User: The target is a probable tail fiber assembly protein, or possibly one domain of it: MLEGNTMESERYAVIDAQGNVVNMILWDGISPCRPREGHRAIDASNEPYAMIGGRYEDGKFIPVPPPLPEPLPPEFLREQAMGEKRQRDAAARDAIALLEYVIELDMQQGGEAKKLRAWKKYRVLLNRADISAAPDIYWPTPPDEGV

The starting binder is this antibody Fv: VH: QVQLQESGPGLVKPSETLSLTCTVSGGSISSGNYYWGWIRQPPGKGLEWIGSIYTQWSPTYNPSLKSRVTISVDTSKNQFSLKMNSMTAADTAVYYCARQYLVLSPGRPGPEPGPFDYWGQGTLVTVSS VL: QSALTQPPSVSGAPGQRVAISCTGSSAIIKYIADVHWYQQLPRTAPKLLIYGNNKRPSGVPDRFSGSQSGTSASLVITGLQPEDEADYFCQSTLSGGRVSVFGTGTKVTVL

Here is the predicted structure of the unmutated complex.
Amino acid sequence: MLEGNTMESERYAVIDAQGNVVNMILWDGISPCRPREGHRAIDASNEPYAMIGGRYEDGKFIPVPPPLPEPLPPEFLREQAMGEKRQRDAAARDAIALLEYVIELDMQQGGEAKKLRAWKKYRVLLNRADISAAPDIYWPTPPDEGV
Amino acid sequence: QVQLQESGPGLVKPSETLSLTCTVSGGSISSGNYYWGWIRQPPGKGLEWIGSIYTQWSPTYNPSLKSRVTISVDTSKNQFSLKMNSMTAADTAVYYCARQYLVLSPGRPGPEPGPFDYWGQGTLVTVSS
Amino acid sequence: QSALTQPPSVSGAPGQRVAISCTGSSAIIKYIADVHWYQQLPRTAPKLLIYGNNKRPSGVPDRFSGSQSGTSASLVITGLQPEDEADYFCQSTLSGGRVSVFGTGTKVTVL
């Protein structure tokens, strides 16, 4: 019996007559399984290189580069970029508010005016960032990284 | 039972690089049956997926973090790691590593990531001067 | 910013039923895979509660159930217990793109 939170299943690679992996299936190893003519199913449960488009030769799955992920929807990328812009802007607002209080209350320890100007410049550059270029947006560098 | 444990510094200075390691015990990271992921949670806020890796191949990343994140695997130590450059105060969070169960769909070229079934306890990383 | 939206909070008295929605944005809805749910008790790591829209892992009480309809998924807790007071997150993956997305989270309060 599988204990705890388990969802493990047996992975099988479906191999054509030329050794190409043409499909990956879940199979218990017991239920009737009928690969297409000329194909066979090989247990691949612990085979990291078993994938569609791969090869099976001499009892081994051959390492191949994994397929590239499919492109993400442009609107999703824009949503993510807008969220990042808001997060960066909120951090800058908080940094500016604290520095302004320090200066207003004469509690400076040195460098606060320079830091305040740097954060304000950062917000200006951030506002100008081209969200339409998502995901390849050039974000300005926050002050503590570029100063 | 499979267990995951995060390790790394709890304090990082702004602009520096965070480096965290997840040690897996009770199972092999190289089995090929799972993705291995990093998720973070700022205090009092929600969960944010950072990225996941399938074996030693190219990881996938949250698009908003991709430019500064690297995930890697060390199979000899049964570990996977997170590096995140250019840390800011907004990156203060609890960082979790987690095992991500595979989903197989007919006709897809390879396995797809699914739910996260085992989690580490989390490690708080504070970004402060 | 999350592409999966949940209500910020729901509440109920012990024994009552509460439901939590998880709604995908128009940008992702046709790419979204099965929905999974996590319970996070205070100061603990999340725990998988429901996977594959409606399946319970071993050890999860049957008062927790999940469903999916159209653009939205739902987690239902019947017979609400004080120990159910926690944060709940949905999660899915953009199929083919291999990107995982967590919902915005819902705090359940037991009155």

Where do they meet?

Model: Binder residues carry VH or VL here, numbered sequentially along each chain, and residues without a chain label are the target's. VH meets M7, R11, I25 and L26, the loop around P48, and a proline-rich stretch including P66, P67 and P69. VL follows that stretch through E70 and P73 to the helix bearing F76. All structures are models, and every verdict comes from a predicted interface score, with no affinity measured. Each candidate is compared with the template, the best design so far.

User: What does VH P109F do? This CDR-H3 proline rests against P67 and shares a backbone hydrogen bond with I52.

Model: The candidate is superior by the score and becomes the template. The phenylalanine only grazes M51 and I52, and the hydrogen bond is gone. Its own contacts don't explain the gain, which may come from a change in loop shape.

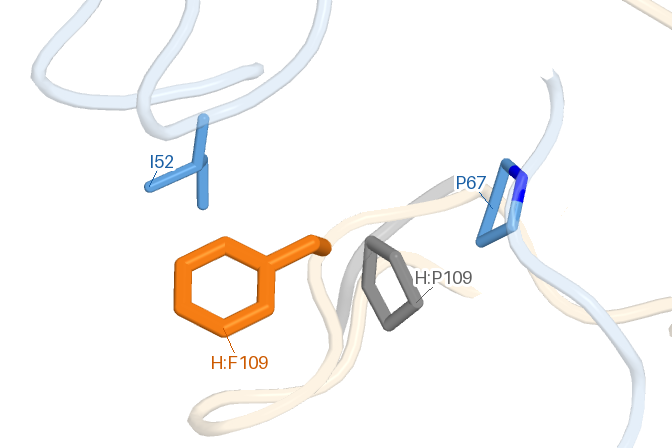
VH P109F near target I52 and P67, with the old side chain gray, the new one orange and target residues blue. The close-ups each come from a single predicted structure, whose polar contacts are dashed; some don't hold up in repeat predictions, and the text doesn't count them.

User: And VL G97R, in CDR-L3, where glycine just brushes P69, E70 and L72?

Model: The modelled interface improves, so this swap joins the template. Arginine lies along E70, L72 and P73, forms a salt bridge with E70 and hydrogen-bonds to the P71 backbone. A long, positive side chain plausibly suits a stretch that offers both an acid and free backbone carbonyls.

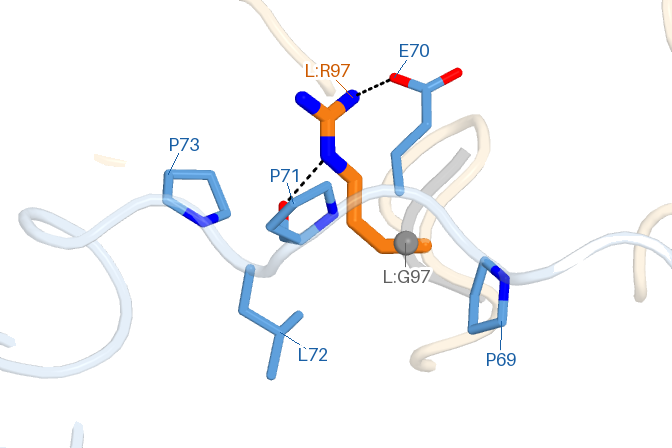
VL G97R with target P69, E70, P71, L72 and P73.

User: VH Y54 in CDR-H2 hydrogen-bonds to R11. How does VH Y54A fare?

Model: It is predicted to weaken binding. Alanine makes no lasting contact, and the binder repositions. VH N33 forms a hydrogen bond to R11, but that apparently cannot make up for the tyrosine.

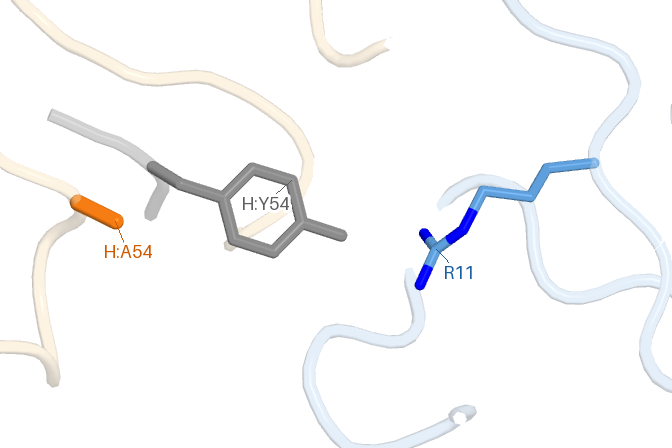
VH Y54A with target R11.

User: What about reverting with VH F109P? The phenylalanine now skims I52 and P67.

Model: The score is essentially unchanged, and the template stays. Proline regains its backbone bond to I52 and leans on I52 and P67 as the binder shifts. With VL R97 present, phenylalanine's earlier advantage is not evident.

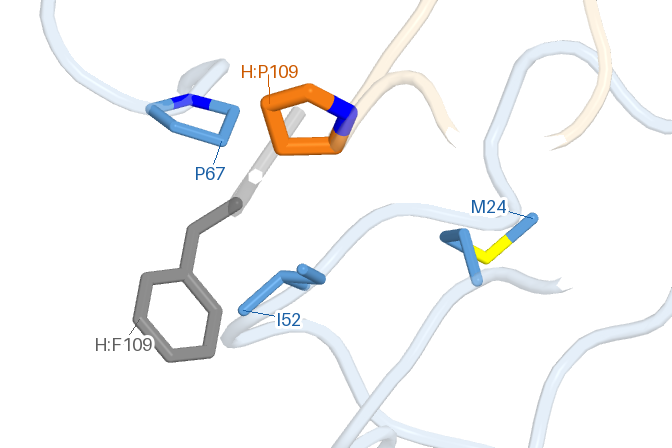
VH F109P with target M24, I52 and P67.

User: How about VH Y54N, again replacing the tyrosine that bonds to R11?

Model: The modelled interface deteriorates sharply. Asparagine holds no target residue consistently, and the binder moves. Since alanine also loses ground, the position probably needs tyrosine's reach or ring, and a short polar group is no substitute.

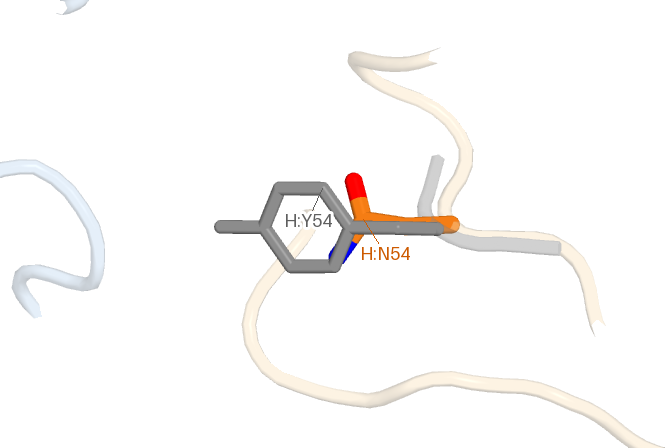
VH Y54N, with the old binder overlaid on the new pose and no target residue near enough to draw.

User: VH Y101 in CDR-H3 sits against T6 and L26. What happens with VH Y101F?

Model: That is predicted to be harmless, with no gain either. Phenylalanine keeps no regular contact, so the tyrosine's contacts seem to contribute little in this template, which keeps it.

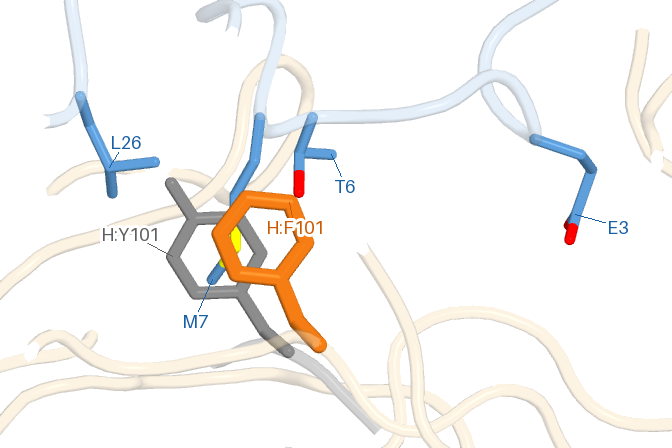
VH Y101F with target E3, T6, M7 and L26.

User: And VL P57V, at a CDR-L2 proline with no persistent target contact?

Model: The candidate is level with the template by the score and is not adopted. Valine makes no persistent contact either. The binder settles differently, but this position appears to matter little.

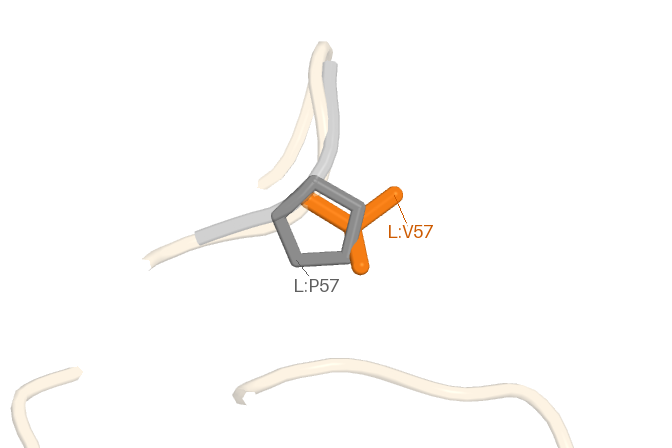
VL P57V, with the old binder overlaid on the new pose and no target residue within drawing range.

User: What does VH F109Y do, given that phenylalanine's light touch on I52 and P67?

Model: Predicted binding stays about the same, so phenylalanine remains. Tyrosine lies against E70 in an altered pose. Either aromatic ring seems acceptable, with no evident benefit from the hydroxyl.

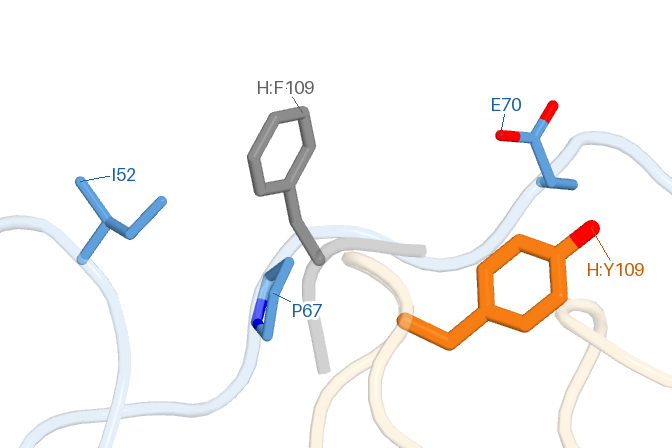
VH F109Y with target I52, P67 and E70.

User: VL R97 contacts E70, L72 and P73, with a salt bridge to E70 and a bond to the P71 backbone. What about VL R97H?

Model: This candidate is inferior by the score. Histidine touches the same residues and hydrogen-bonds to the E70 and P71 backbones, but the salt bridge disappears. Histidine is shorter and mostly uncharged, so arginine's charge or reach probably explains its advantage over both histidine and glycine.

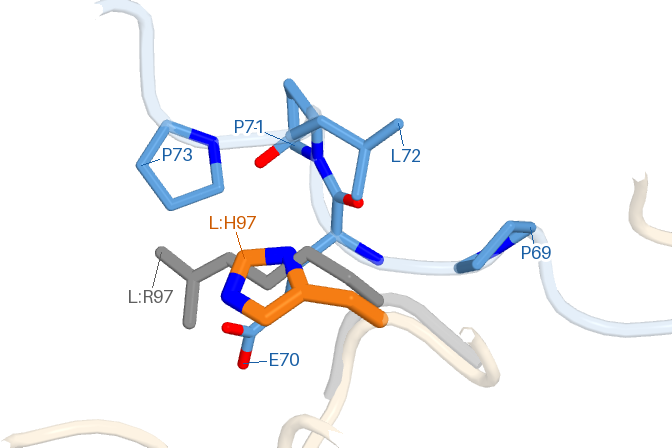
VL R97H with target P69, E70, P71, L72 and P73.

User: How does VH P106T fare? That CDR-H3 proline has no stable contact with the target.

Model: It is predicted to strengthen binding and is carried into the template. Threonine settles against the strand formed by M24, I25 and L26. The binder also reorients, bringing VH Y54 onto P66, VH W57 onto Y49 and VH N33 into a hydrogen bond with N5. Removing proline may free the loop to reach this hydrophobic strand, though the new contact and the new pose cannot be credited separately.

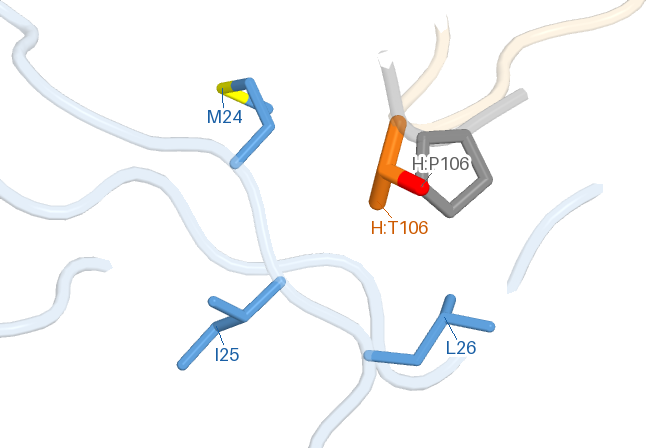
VH P106T with target M24, I25 and L26, the old binder overlaid on the new pose.

User: VL R98 in CDR-L3 lies against P66 and hydrogen-bonds to the P67 backbone. What does VL R98Y do?

Model: The swap is predicted to be harmful. Tyrosine touches P69 instead, the backbone bond is lost and the binder shifts. Prolines have no backbone NH to donate but still offer carbonyls, which a flexible donor like arginine is probably better placed to reach.

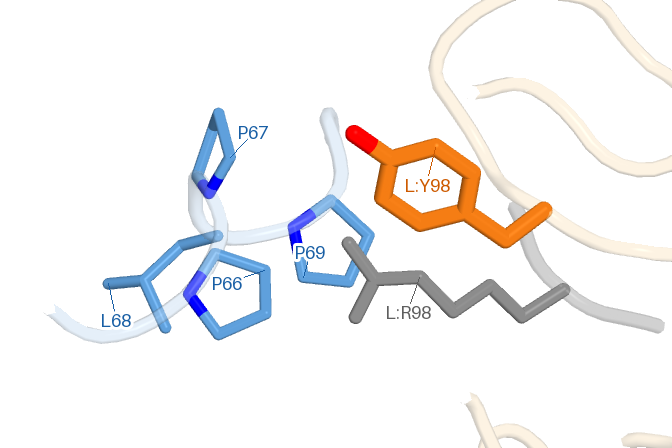
VL R98Y with target P66, P67, L68 and P69.

User: And VH P111R, where the CDR-H3 proline makes glancing contact with P48, M51 and P66?

Model: The modelled interface is neither better nor worse, and the template stands. Arginine rests on P48 and hydrogen-bonds to the backbones of P48, V64 and P65, while VL R98 loses its contact with P66. The new bonds may merely repay that loss and the cost of immobilizing a charged side chain.

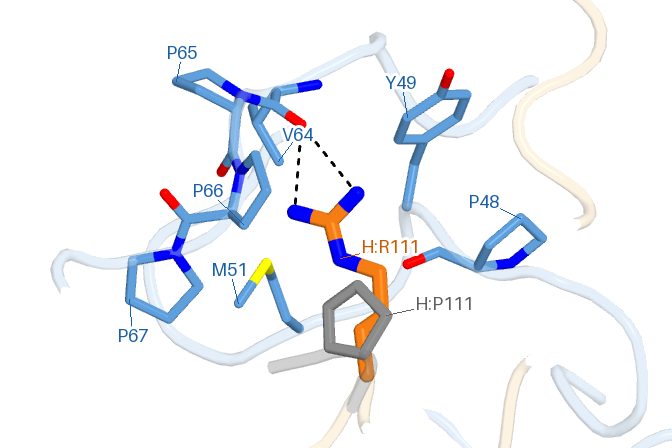
VH P111R with target P48, Y49, M51, V64, P65, P66 and P67.

User: VL L94 in CDR-L3 nestles against F76. What about VL L94F?

Model: Binding is predicted to weaken. Phenylalanine reaches L72 and P73 as well as F76, but VL V99 and VL V101 both lose F76. The larger ring likely crowds a hydrophobic cluster that already fits.

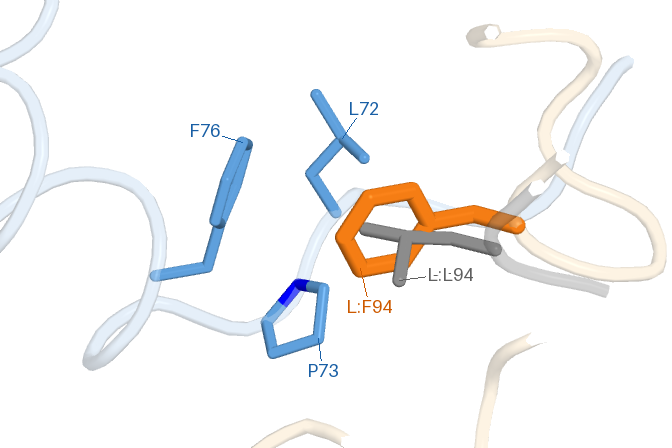
VL L94F with target L72, P73 and F76.

User: What happens with VH R108Y? This CDR-H3 arginine is only marginally in contact with P67 and E70.

Model: The score hardly moves, so arginine stays. Tyrosine finds I52, but trading a loose contact for this one seems to make little difference.

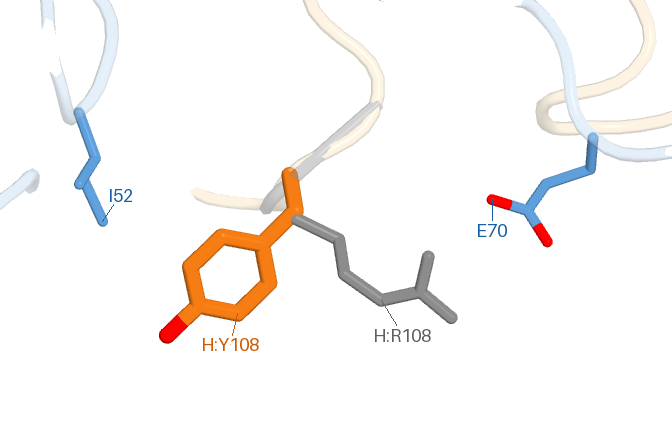
VH R108Y with target I52 and E70.

User: In the current template VH F109 lies against E70. How does VH F109P fare here?

Model: Here the modelled interface deteriorates. Proline recovers the I52 backbone bond and the P67 contact, but the binder moves, losing the VH Y54 contact with P66, the VH W57 contact with Y49 and the VH N33 bond to N5. Those arrived with VH T106, so phenylalanine may support that arrangement. The same swap is neutral without the threonine, which shows how much context matters.

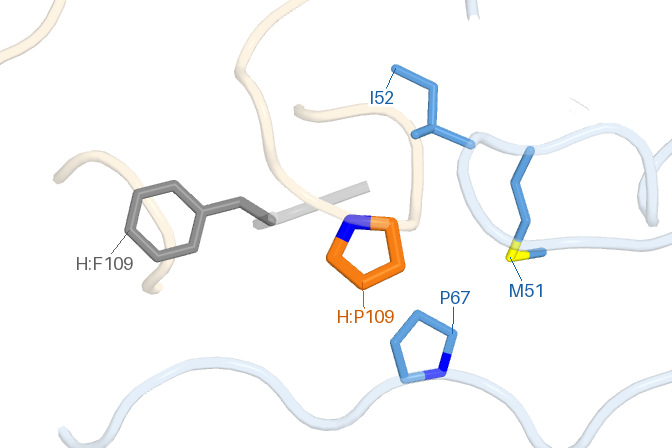
VH F109P with target M51, I52 and P67, the old binder overlaid on the new pose.

User: And VL R98W, replacing the arginine that touches P66 and bonds to the P67 backbone?

Model: It is markedly inferior by the score. Tryptophan lies on P67 and P69 without the hydrogen bond, and the binder shifts, pulling VH Y54 off P66 and VH W57 off Y49. As with tyrosine, a rigid ring seems unable to replace arginine's link to the backbone, and the greater bulk may add to the penalty.

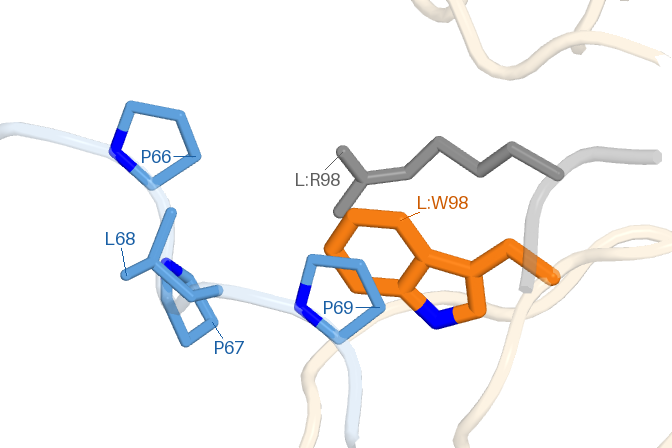
VL R98W with target P66, P67, L68 and P69.

User: What does VL L94I do at the leucine beside F76?

Model: It is predicted to be harmless but brings no advantage, so leucine stays. Isoleucine keeps the F76 contact, and VL A27 gains one. Taken with the phenylalanine result, this suggests room for a leucine-sized side chain and little more.

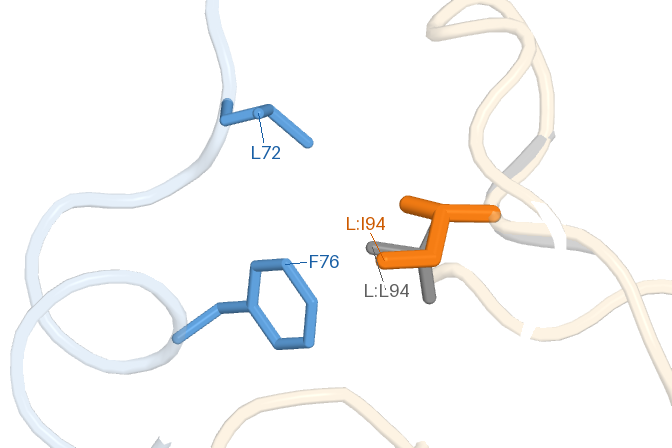
VL L94I with target L72 and F76.

User: Which design is best overall?

Model: The template carrying VH P106T + VH P109F + VL G97R is far superior to the start by the score, although its modelled interface is only moderately confident. Its sequence is: VH: QVQLQESGPGLVKPSETLSLTCTVSGGSISSGNYYWGWIRQPPGKGLEWIGSIYTQWSPTYNPSLKSRVTISVDTSKNQFSLKMNSMTAADTAVYYCARQYLVLSTGRFGPEPGPFDYWGQGTLVTVSS VL: QSALTQPPSVSGAPGQRVAISCTGSSAIIKYIADVHWYQQLPRTAPKLLIYGNNKRPSGVPDRFSGSQSGTSASLVITGLQPEDEADYFCQSTLSGRRVSVFGTGTKVTVL

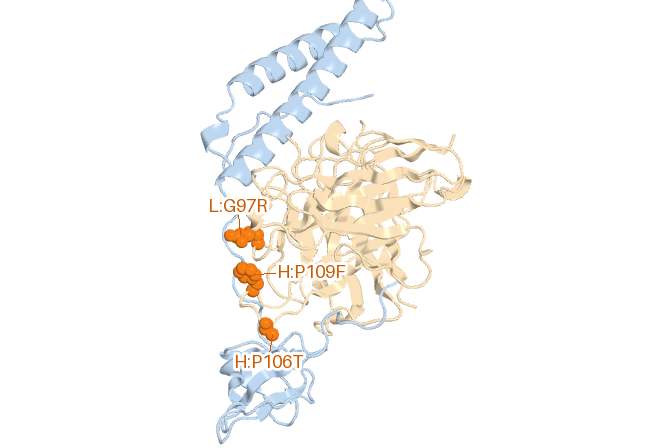
The final complex, with the target pale blue, the binder pale orange and side chains that differ from the start shown as orange spheres.

User: So what does this target want from a binder?

Model: The predictions favor arginine at both VL 97 and VL 98, hydrogen-bonding to the backbone of the proline-rich stretch at P71 and P67. The VL R97 salt bridge to E70 is absent from the final model, so reach may matter as much as charge. Around F76, they favor a medium aliphatic residue at VL 94, alongside VL V99 and VL V101.

In VH, they favor tyrosine at 54, which ends up against Y49 and P66 beside VH W57, threonine at 106 against M24, I25 and L26, and phenylalanine over proline at 109 once that threonine is present. VH Y101 contacts the target's N-terminal loop extensively in the final model, though its hydroxyl is dispensable in an earlier template. The swaps at VH 108, VH 111 and VL 57 make little difference.

The predictions argue against short side chains at VH 54, histidine or glycine at VL 97, and tyrosine or tryptophan at VL 98. They also disfavor phenylalanine at VL 94, where its extra contacts come at the expense of its neighbors' hold on F76.